The target is a periplasmic protein from Helicobacter, and the sequence used here may be just one domain of it. Its binding site is a patch of β-strands and adjoining loops, met by a helical minibinder of 81 residues.

Target sequence: MKKIVFVFLVLVSGVFGESRFYDGDSTFKSGNMYFHDDGEMNYRNGDTLFLDNGDRIEKRGDSYYNSNGESTTKRGNTYFHDNGGMSWDLGGGNMIHSDEESQRRMEDLRDFEW

Starting binder sequence: SRVKEILDKIIEAVTNPNVKESLENMRDYYMEKLAANSDPKERAKIILELVPNVGVLIIKSGEASPETMQLIGELFAQAFN

The target's strands contribute T73, R75, T78, F80, G84, G85, M86 and W88 to the site, and its loops add G76, N77, L90, I96, H97 and S98. Binder helix 2 runs from target L90 and N77 toward R75 and F80, while helix 3 crosses from target G84 to I96.

All structures here are models, and every effect on binding is computed from the predicted interface rather than measured. Substitutions are always in the binder. Each candidate is built from and compared with the reference, the best design so far, which at first is the starting binder.

## Candidate 1: S22A/E49T/K60Q

S22A/E49T/K60Q is predicted to be harmless but no improvement, so the reference stays. In helix 2, A22 still touches target W88 but lacks the hydroxyl that bonded to N77. In helix 3, T49 sits against target G84 as the glutamate did, and Q60 keeps the contact with target I96 while losing a hydrogen bond to the H97 backbone. Binder N53 gains a bond to target S98, and binder Y29 leaves target M86. Either the lost bonds matter little or the changes offset one another.

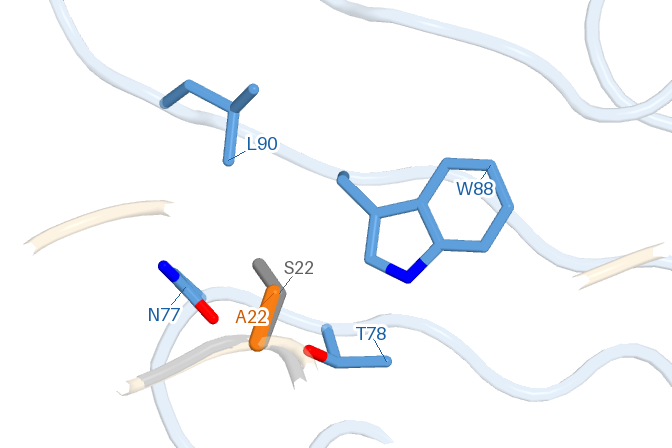
S22A is shown with target N77, T78, W88 and L90, with the old side chain in gray, the new one in orange and target residues in blue. These views use one predicted model apiece and draw its polar contacts as dashes; the text follows the consensus of the predictions, so the two can differ.

## Candidate 2: R2K/S22A/K60Q

R2K/S22A/K60Q leaves predicted binding about the same and is not kept. Position 2, in helix 1, has no lasting contact with the target as arginine or lysine. A22 and Q60 again give up the hydrogen bonds to target N77 and H97 while staying against W88 and I96. Such bonds may be worth little because water can satisfy the same polar groups.

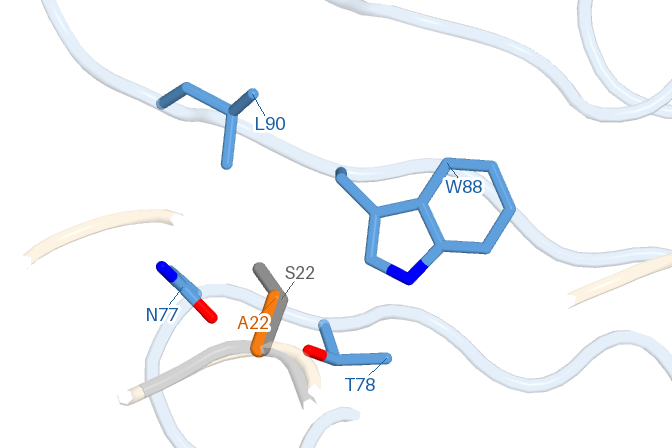
S22A is shown among target N77, T78, W88 and L90.

## Candidate 3: Y30F

Y30F is predicted to be helpful and becomes the reference. The tyrosine in helix 2 touched target M86, and the phenylalanine touches both M86 and F80. Binder M26 also reaches target F80 and binder N53 bonds to target S98, though binder Y29 loses target M86. The substitution removes only a hydroxyl, which is costly to shield from water without a bonding partner. A plain ring probably suits this nonpolar patch better.

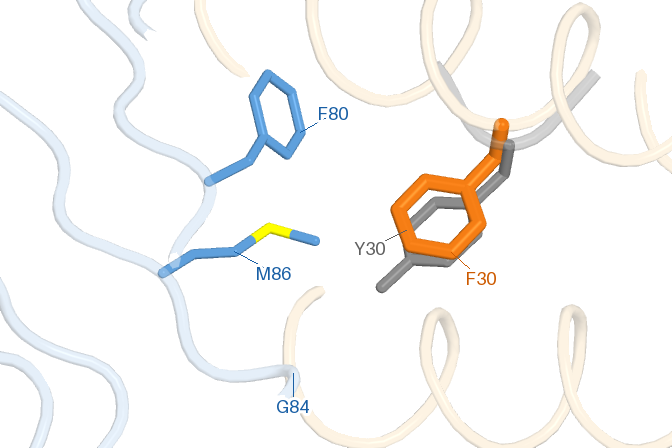
Y30F is shown with target F80, G84 and M86.

## Candidate 4: M26I

M26I is expected to hurt badly, and the reference is unchanged. From the middle of helix 2, methionine spans target F80, M86 and W88, whereas isoleucine reaches only M86 and W88. Binder Y29 regains target M86, but binder N25, F30 and E49 lose their packing against target R75, F80 and G84, respectively. A short side chain branched near the backbone seems to fit here less well than flexible methionine.

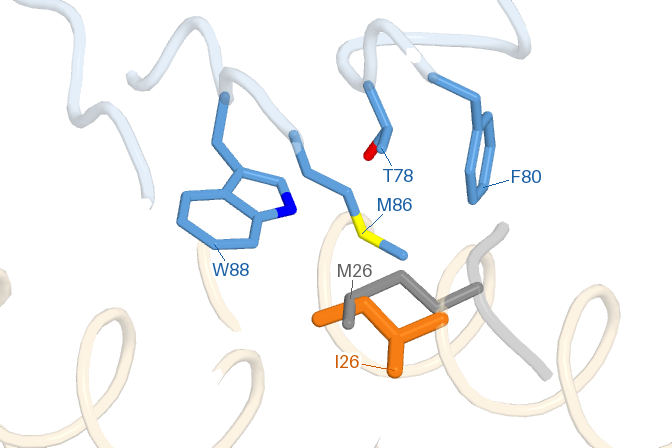
M26I is shown against target T78, F80, M86 and W88.

## Candidate 5: E49T/M69L

E49T/M69L outperforms the reference in silico, and both substitutions are carried forward. T49 in helix 3 keeps the contact with target G84, using a smaller, uncharged side chain. Position 69 in helix 4 stays clear of the target before and after. The contacts do not explain the gain, and neither substitution can claim it, especially as E49T was also part of the neutral candidate 1.

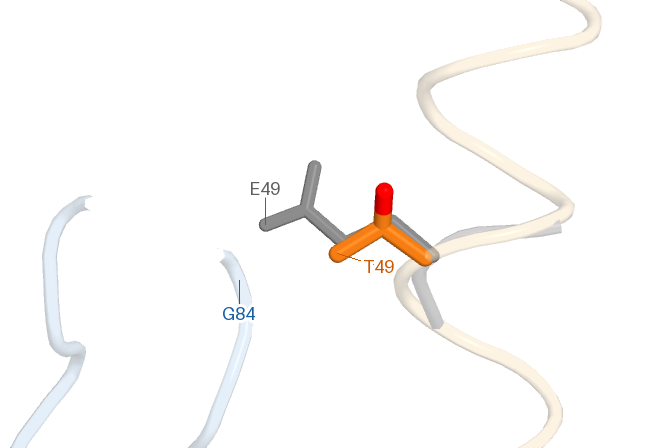
E49T is shown next to target G84.

## Candidate 6: K60Q

K60Q alone is computed to be neutral, so lysine stays. Glutamine lies against target I96 as lysine does, but makes no hydrogen bond to the H97 backbone. With the substitution isolated, both that bond and the positive charge appear dispensable.

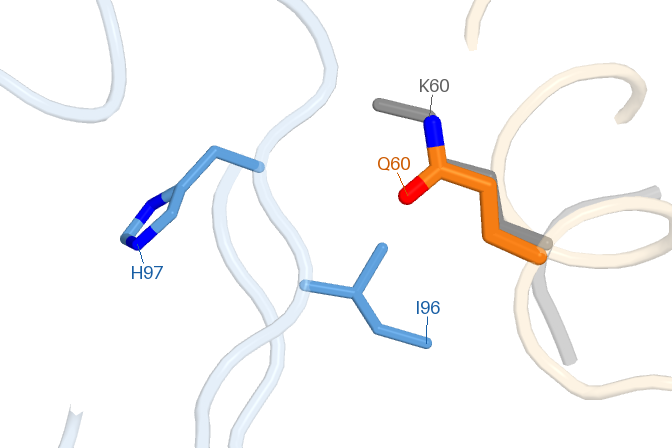
K60Q is shown beside target I96 and H97.

## Candidate 7: E32L/L57F/K60F

E32L/L57F/K60F is predicted to bind more weakly and is dropped. Leucine at position 32 in helix 2 gives up the salt bridge with target R75 and finds no replacement contact. In helix 3, F57 keeps target W88 and L90 and adds I96, which F60 also touches, without the bond to H97. The lost charge pair or crowding by the new rings could be responsible, but this candidate cannot separate them.

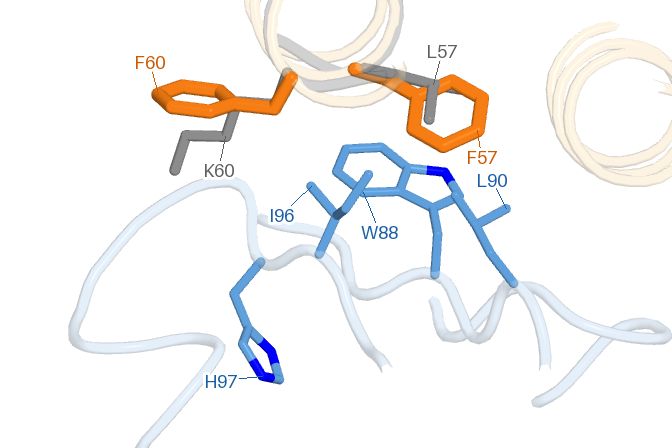
L57F and K60F are shown with target W88, L90, I96 and H97.

## Candidate 8: N18E

N18E makes no appreciable difference to predicted binding and is left out. The residue, early in helix 2, keeps its backbone hydrogen bond to target N77 and still rests against target L90. Its bond to the L90 backbone disappears, as does the contact between binder L57 and target L90. The position seems tolerant, perhaps because a bond made by the backbone needs no particular side chain.

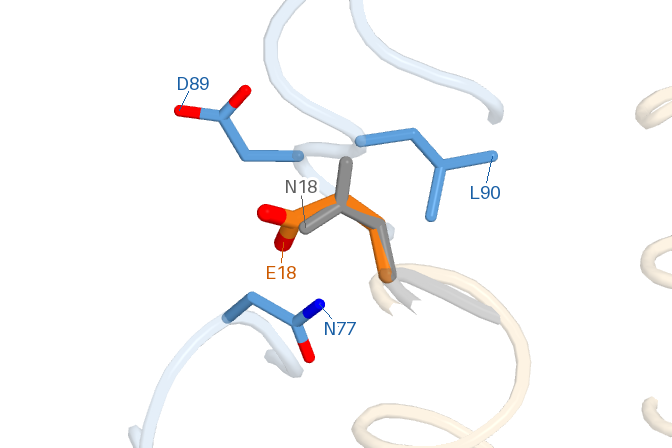
N18E is shown near target N77, D89 and L90.

## Candidate 9: Y29F/G73M/F76L

Y29F/G73M/F76L is computed to be favorable and becomes the reference, with all three substitutions kept. F29 in helix 2 stays against target R75 and F80 but no longer reaches target T73. Binder positions 73 and 76, in helix 4, have no persistent target contact in either form.

No new contact accounts for the gain. Removing the tyrosine hydroxyl may make the ring easier to bury, and replacing glycine with methionine may steady helix 4, since glycine forms helices poorly. Neither idea is tested separately.

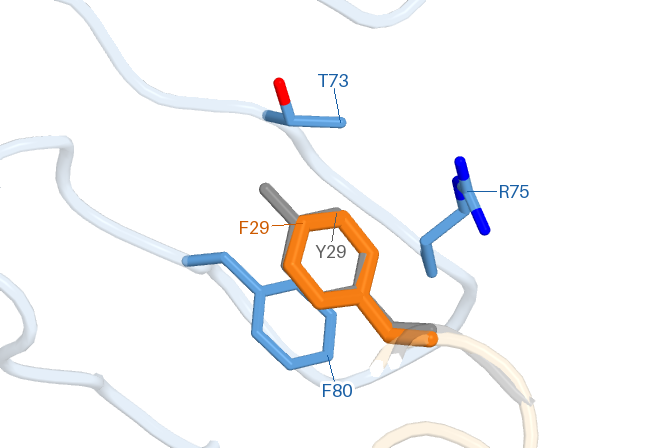
Y29F is shown with target T73, R75 and F80.

## Candidate 10: E21D/S22Y

E21D/S22Y is predicted to be very harmful, and the reference stands. E21 lay against target N77 and bonded to its backbone, but the shorter aspartate only grazes it. Y22 trades the serine's bond to N77 for contacts with target N77, W88 and D89 and bonds to the D89 and L90 backbones. Meanwhile binder N18 loses its hold on target N77 and L90. The large ring may displace this end of helix 2, though the shortened residue 21 could share the blame.

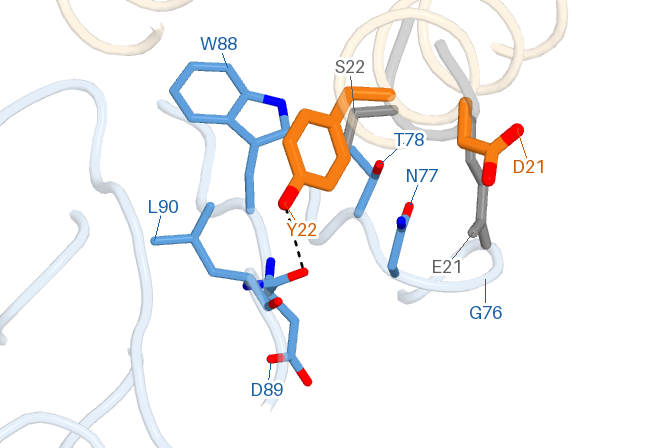
S22Y and E21D are shown with target G76, N77, T78, W88, D89 and L90.

## Candidate 11: L57Y

L57Y underperforms in silico, so leucine remains. Like phenylalanine in candidate 7, tyrosine adds target I96 to the existing contacts with W88 and L90. The losses appear in helix 2, where binder V19 leaves target L90, E21 loses its bond to the target N77 backbone, and N25 stops packing against target T78. A ring on helix 3 may be too bulky to let the neighboring helix sit as before.

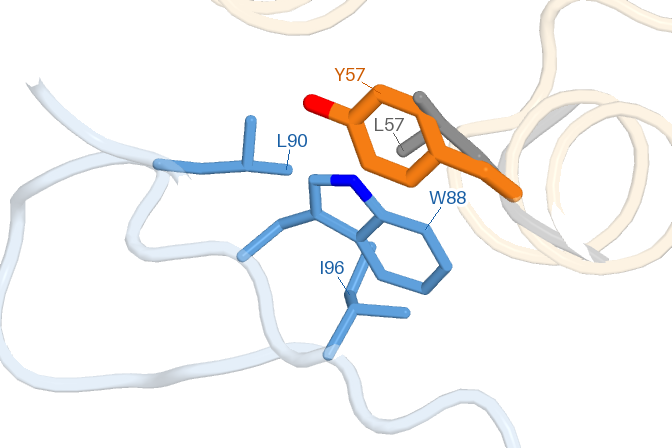
L57Y is shown against target W88, L90 and I96.

## Candidate 12: M26D

M26D is predicted to bind much more weakly and is discarded. Aspartate forms hydrogen bonds to target T78 and W88 and still touches W88, but abandons F80 and M86. Binder N25 also loses target T78, and binder E21 loses its bond to the target N77 backbone. The new bonds probably cannot repay the cost of burying a charge and removing nonpolar packing.

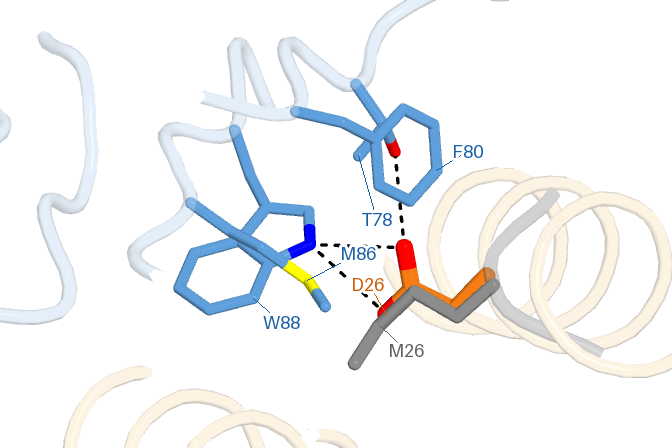
M26D is shown among target T78, F80, M86 and W88.

## Candidate 13: N53Q/I59V

N53Q/I59V is expected to hurt and is not adopted. In the reference, N53 in helix 3 bonds to the backbones of target G84 and M86 and to S98, while lying against M86 and W88. Glutamine keeps all of this except the M86 backbone bond. Binder F30 also loses target F80, and binder T49 loses target G84. The longer amide may fit the strand less precisely, although I59V, which makes no stable target contact, could act through the binder's own packing.

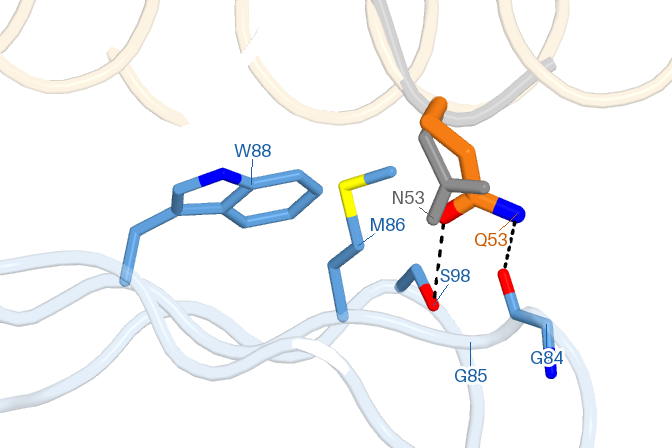
N53Q is shown with target G84, G85, M86, W88 and S98.

## Candidate 14: S61A

S61A is predicted to be harmless, with no gain to justify keeping it. Both side chains, late in helix 3, only brush target L90 and I96. The hydroxyl appears to contribute little at this edge of the interface.

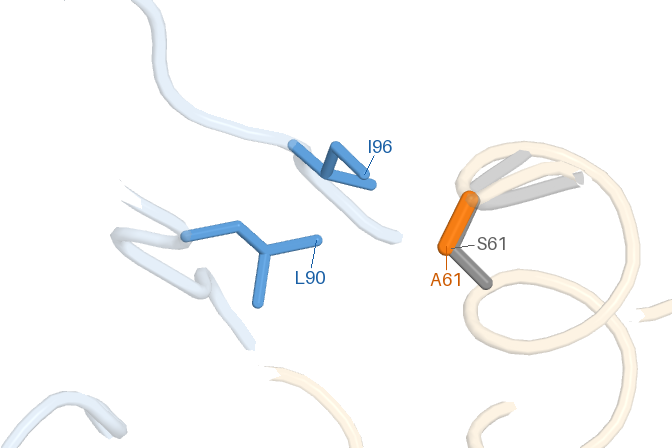
S61A is shown near target L90 and I96.

## Candidate 15: N25W/M26I/F29L

N25W/M26I/F29L is computed to be unfavorable, and the reference holds. N25 bonded to the target R75 backbone and to N77 and T78. Tryptophan replaces that network with packing against target R75, G76 and F80. I26 does reach target F80 this time, along with M86 and W88, while L29 keeps F80 but loses R75. Binder S22 gains a bond to target T78, and binder F30 loses target F80.

The lost polar network is a plausible cause. Yet M26I alone did more predicted damage on an earlier reference, so the effect of N25W cannot be singled out.

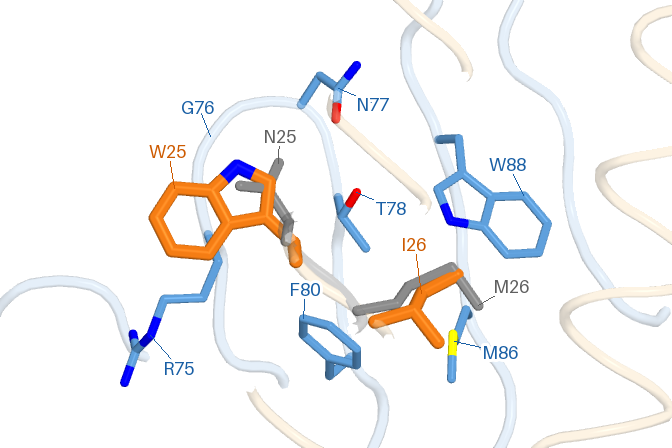
N25W and M26I are shown with target R75, G76, N77, T78, F80, M86 and W88.

## Candidate 16: E21L/F29R

E21L/F29R falls far behind the reference in silico and is set aside. Its placement on the target is too uncertain for new contacts to be described. Leucine lacks the polar end of E21, which bonded to the target N77 backbone. Arginine puts a positive charge where F29 lay against target R75 and F80, so repulsion from R75 is possible, but this is chemical inference only.

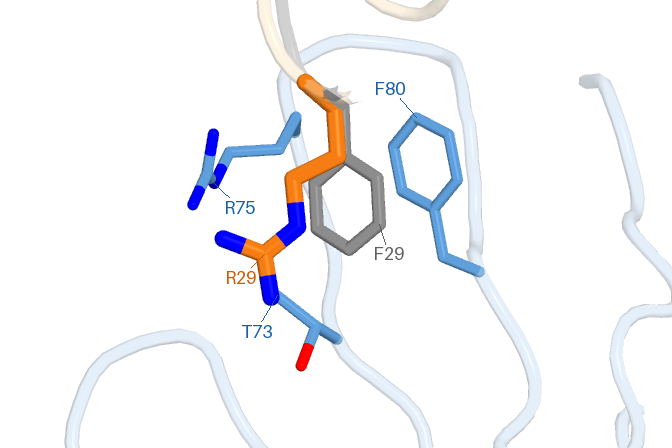
F29R is shown laid onto the earlier design's pose, with target T73, R75 and F80.

## Candidate 17: E21H/F30Y

E21H/F30Y is expected to hurt severely, and neither substitution is kept. Histidine touches target N77 without the glutamate's bond to its backbone, while Y30 keeps both target F80 and M86. Binder S22 gains a backbone bond to target N77, but binder N25 loses target T78 and binder N53 loses its bond to the target M86 backbone. Restoring the hydroxyl reverses the favorable change of candidate 3 and may be costly even with the ring's contacts intact. E21H may add to the damage.

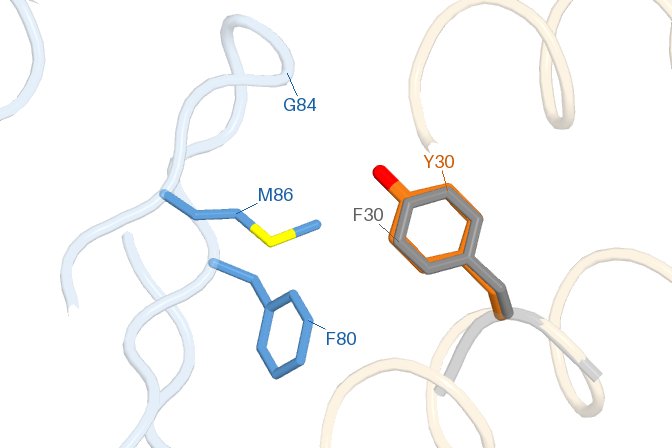
F30Y is shown beside target F80, G84 and M86.

## Candidate 18: F30Q/E32L

F30Q/E32L is predicted to be harmful and is not carried forward. Glutamine loses target F80 and hardly reaches M86, while L32 again gives up the salt bridge with target R75. Binder N53 also loses its bond to the target M86 backbone. Nonpolar packing and a charge pair vanish together, so either could explain the result.

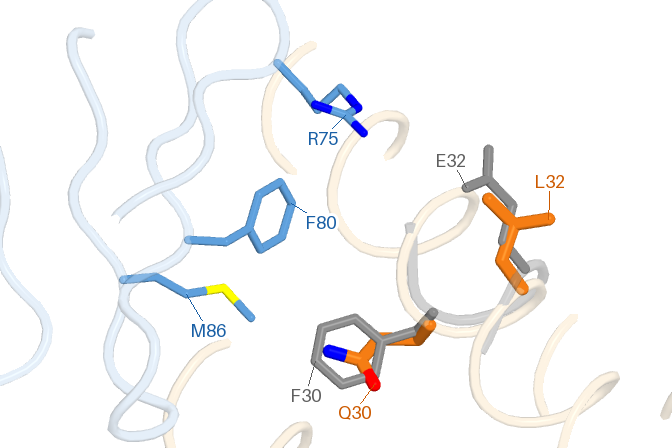
F30Q and E32L are shown with target R75, F80 and M86.

## Candidate 19: S22A/K60Q

S22A/K60Q is computed to bind about as well as the reference, which stays in place. A22 keeps target W88 and Q60 keeps target I96, while the hydrogen bonds to N77 and H97 are lost. This echoes the early candidates and suggests that these bonds remain optional in the changed binder.

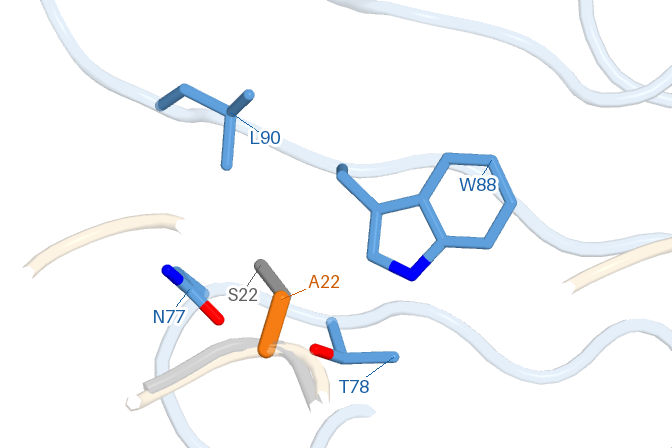
S22A is shown alongside target N77, T78, W88 and L90.

## The resulting design

The best design overall is candidate 9, which differs from the start by Y29F/Y30F/E49T/M69L/G73M/F76L. It is predicted to bind far more tightly than the starting binder, and its interface is modelled with confidence.

Final binder sequence: SRVKEILDKIIEAVTNPNVKESLENMRDFFMEKLAANSDPKERAKIILTLVPNVGVLIIKSGEASPETLQLIMELLAQAFN

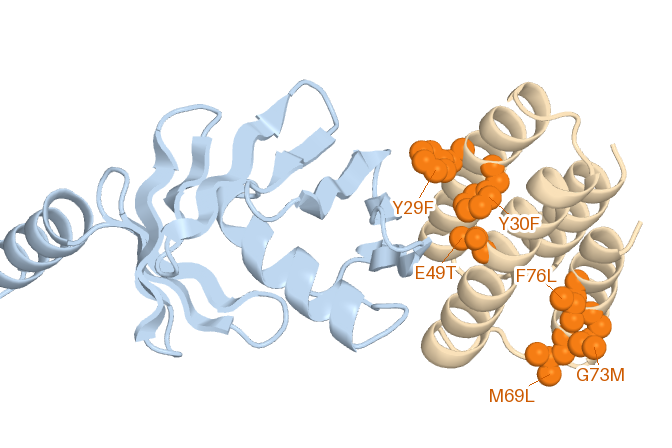
The whole final complex is shown with the target in pale blue, the binder in pale orange and the side chains that differ from the start as orange spheres.

## What this target wants from a binder

The predictions favor a close nonpolar fit over target F80, M86 and W88. Binder position 26 does best with flexible methionine, and position 30 with phenylalanine rather than tyrosine. Leucine suits binder position 57, against target W88 and L90. Phenylalanine at binder 29, threonine at 49 and the helix 4 substitutions belong to the favored design, though none was tested alone.

Around that core, the predictions favor keeping binder E21 and N25 for hydrogen bonds around target N77, E32 for the salt bridge with target R75, and N53 for bonds to the target G84 and M86 backbones. Every candidate that altered one of these fared worse in silico, though always with other substitutions present. There is more freedom at binder positions 18, 60 and 61, which accept glutamate, glutamine and alanine, respectively, and at 22, which accepts serine or alanine.

The predictions argue against isoleucine or aspartate at binder position 26, a polar group at 30 and a bulky ring at 57, and less directly against a ring at 22 or a positive charge at 29. Above all, they discourage adding a contact at the cost of the surrounding fit, since several substitutions gain new partners while their neighbors lose hold of the target.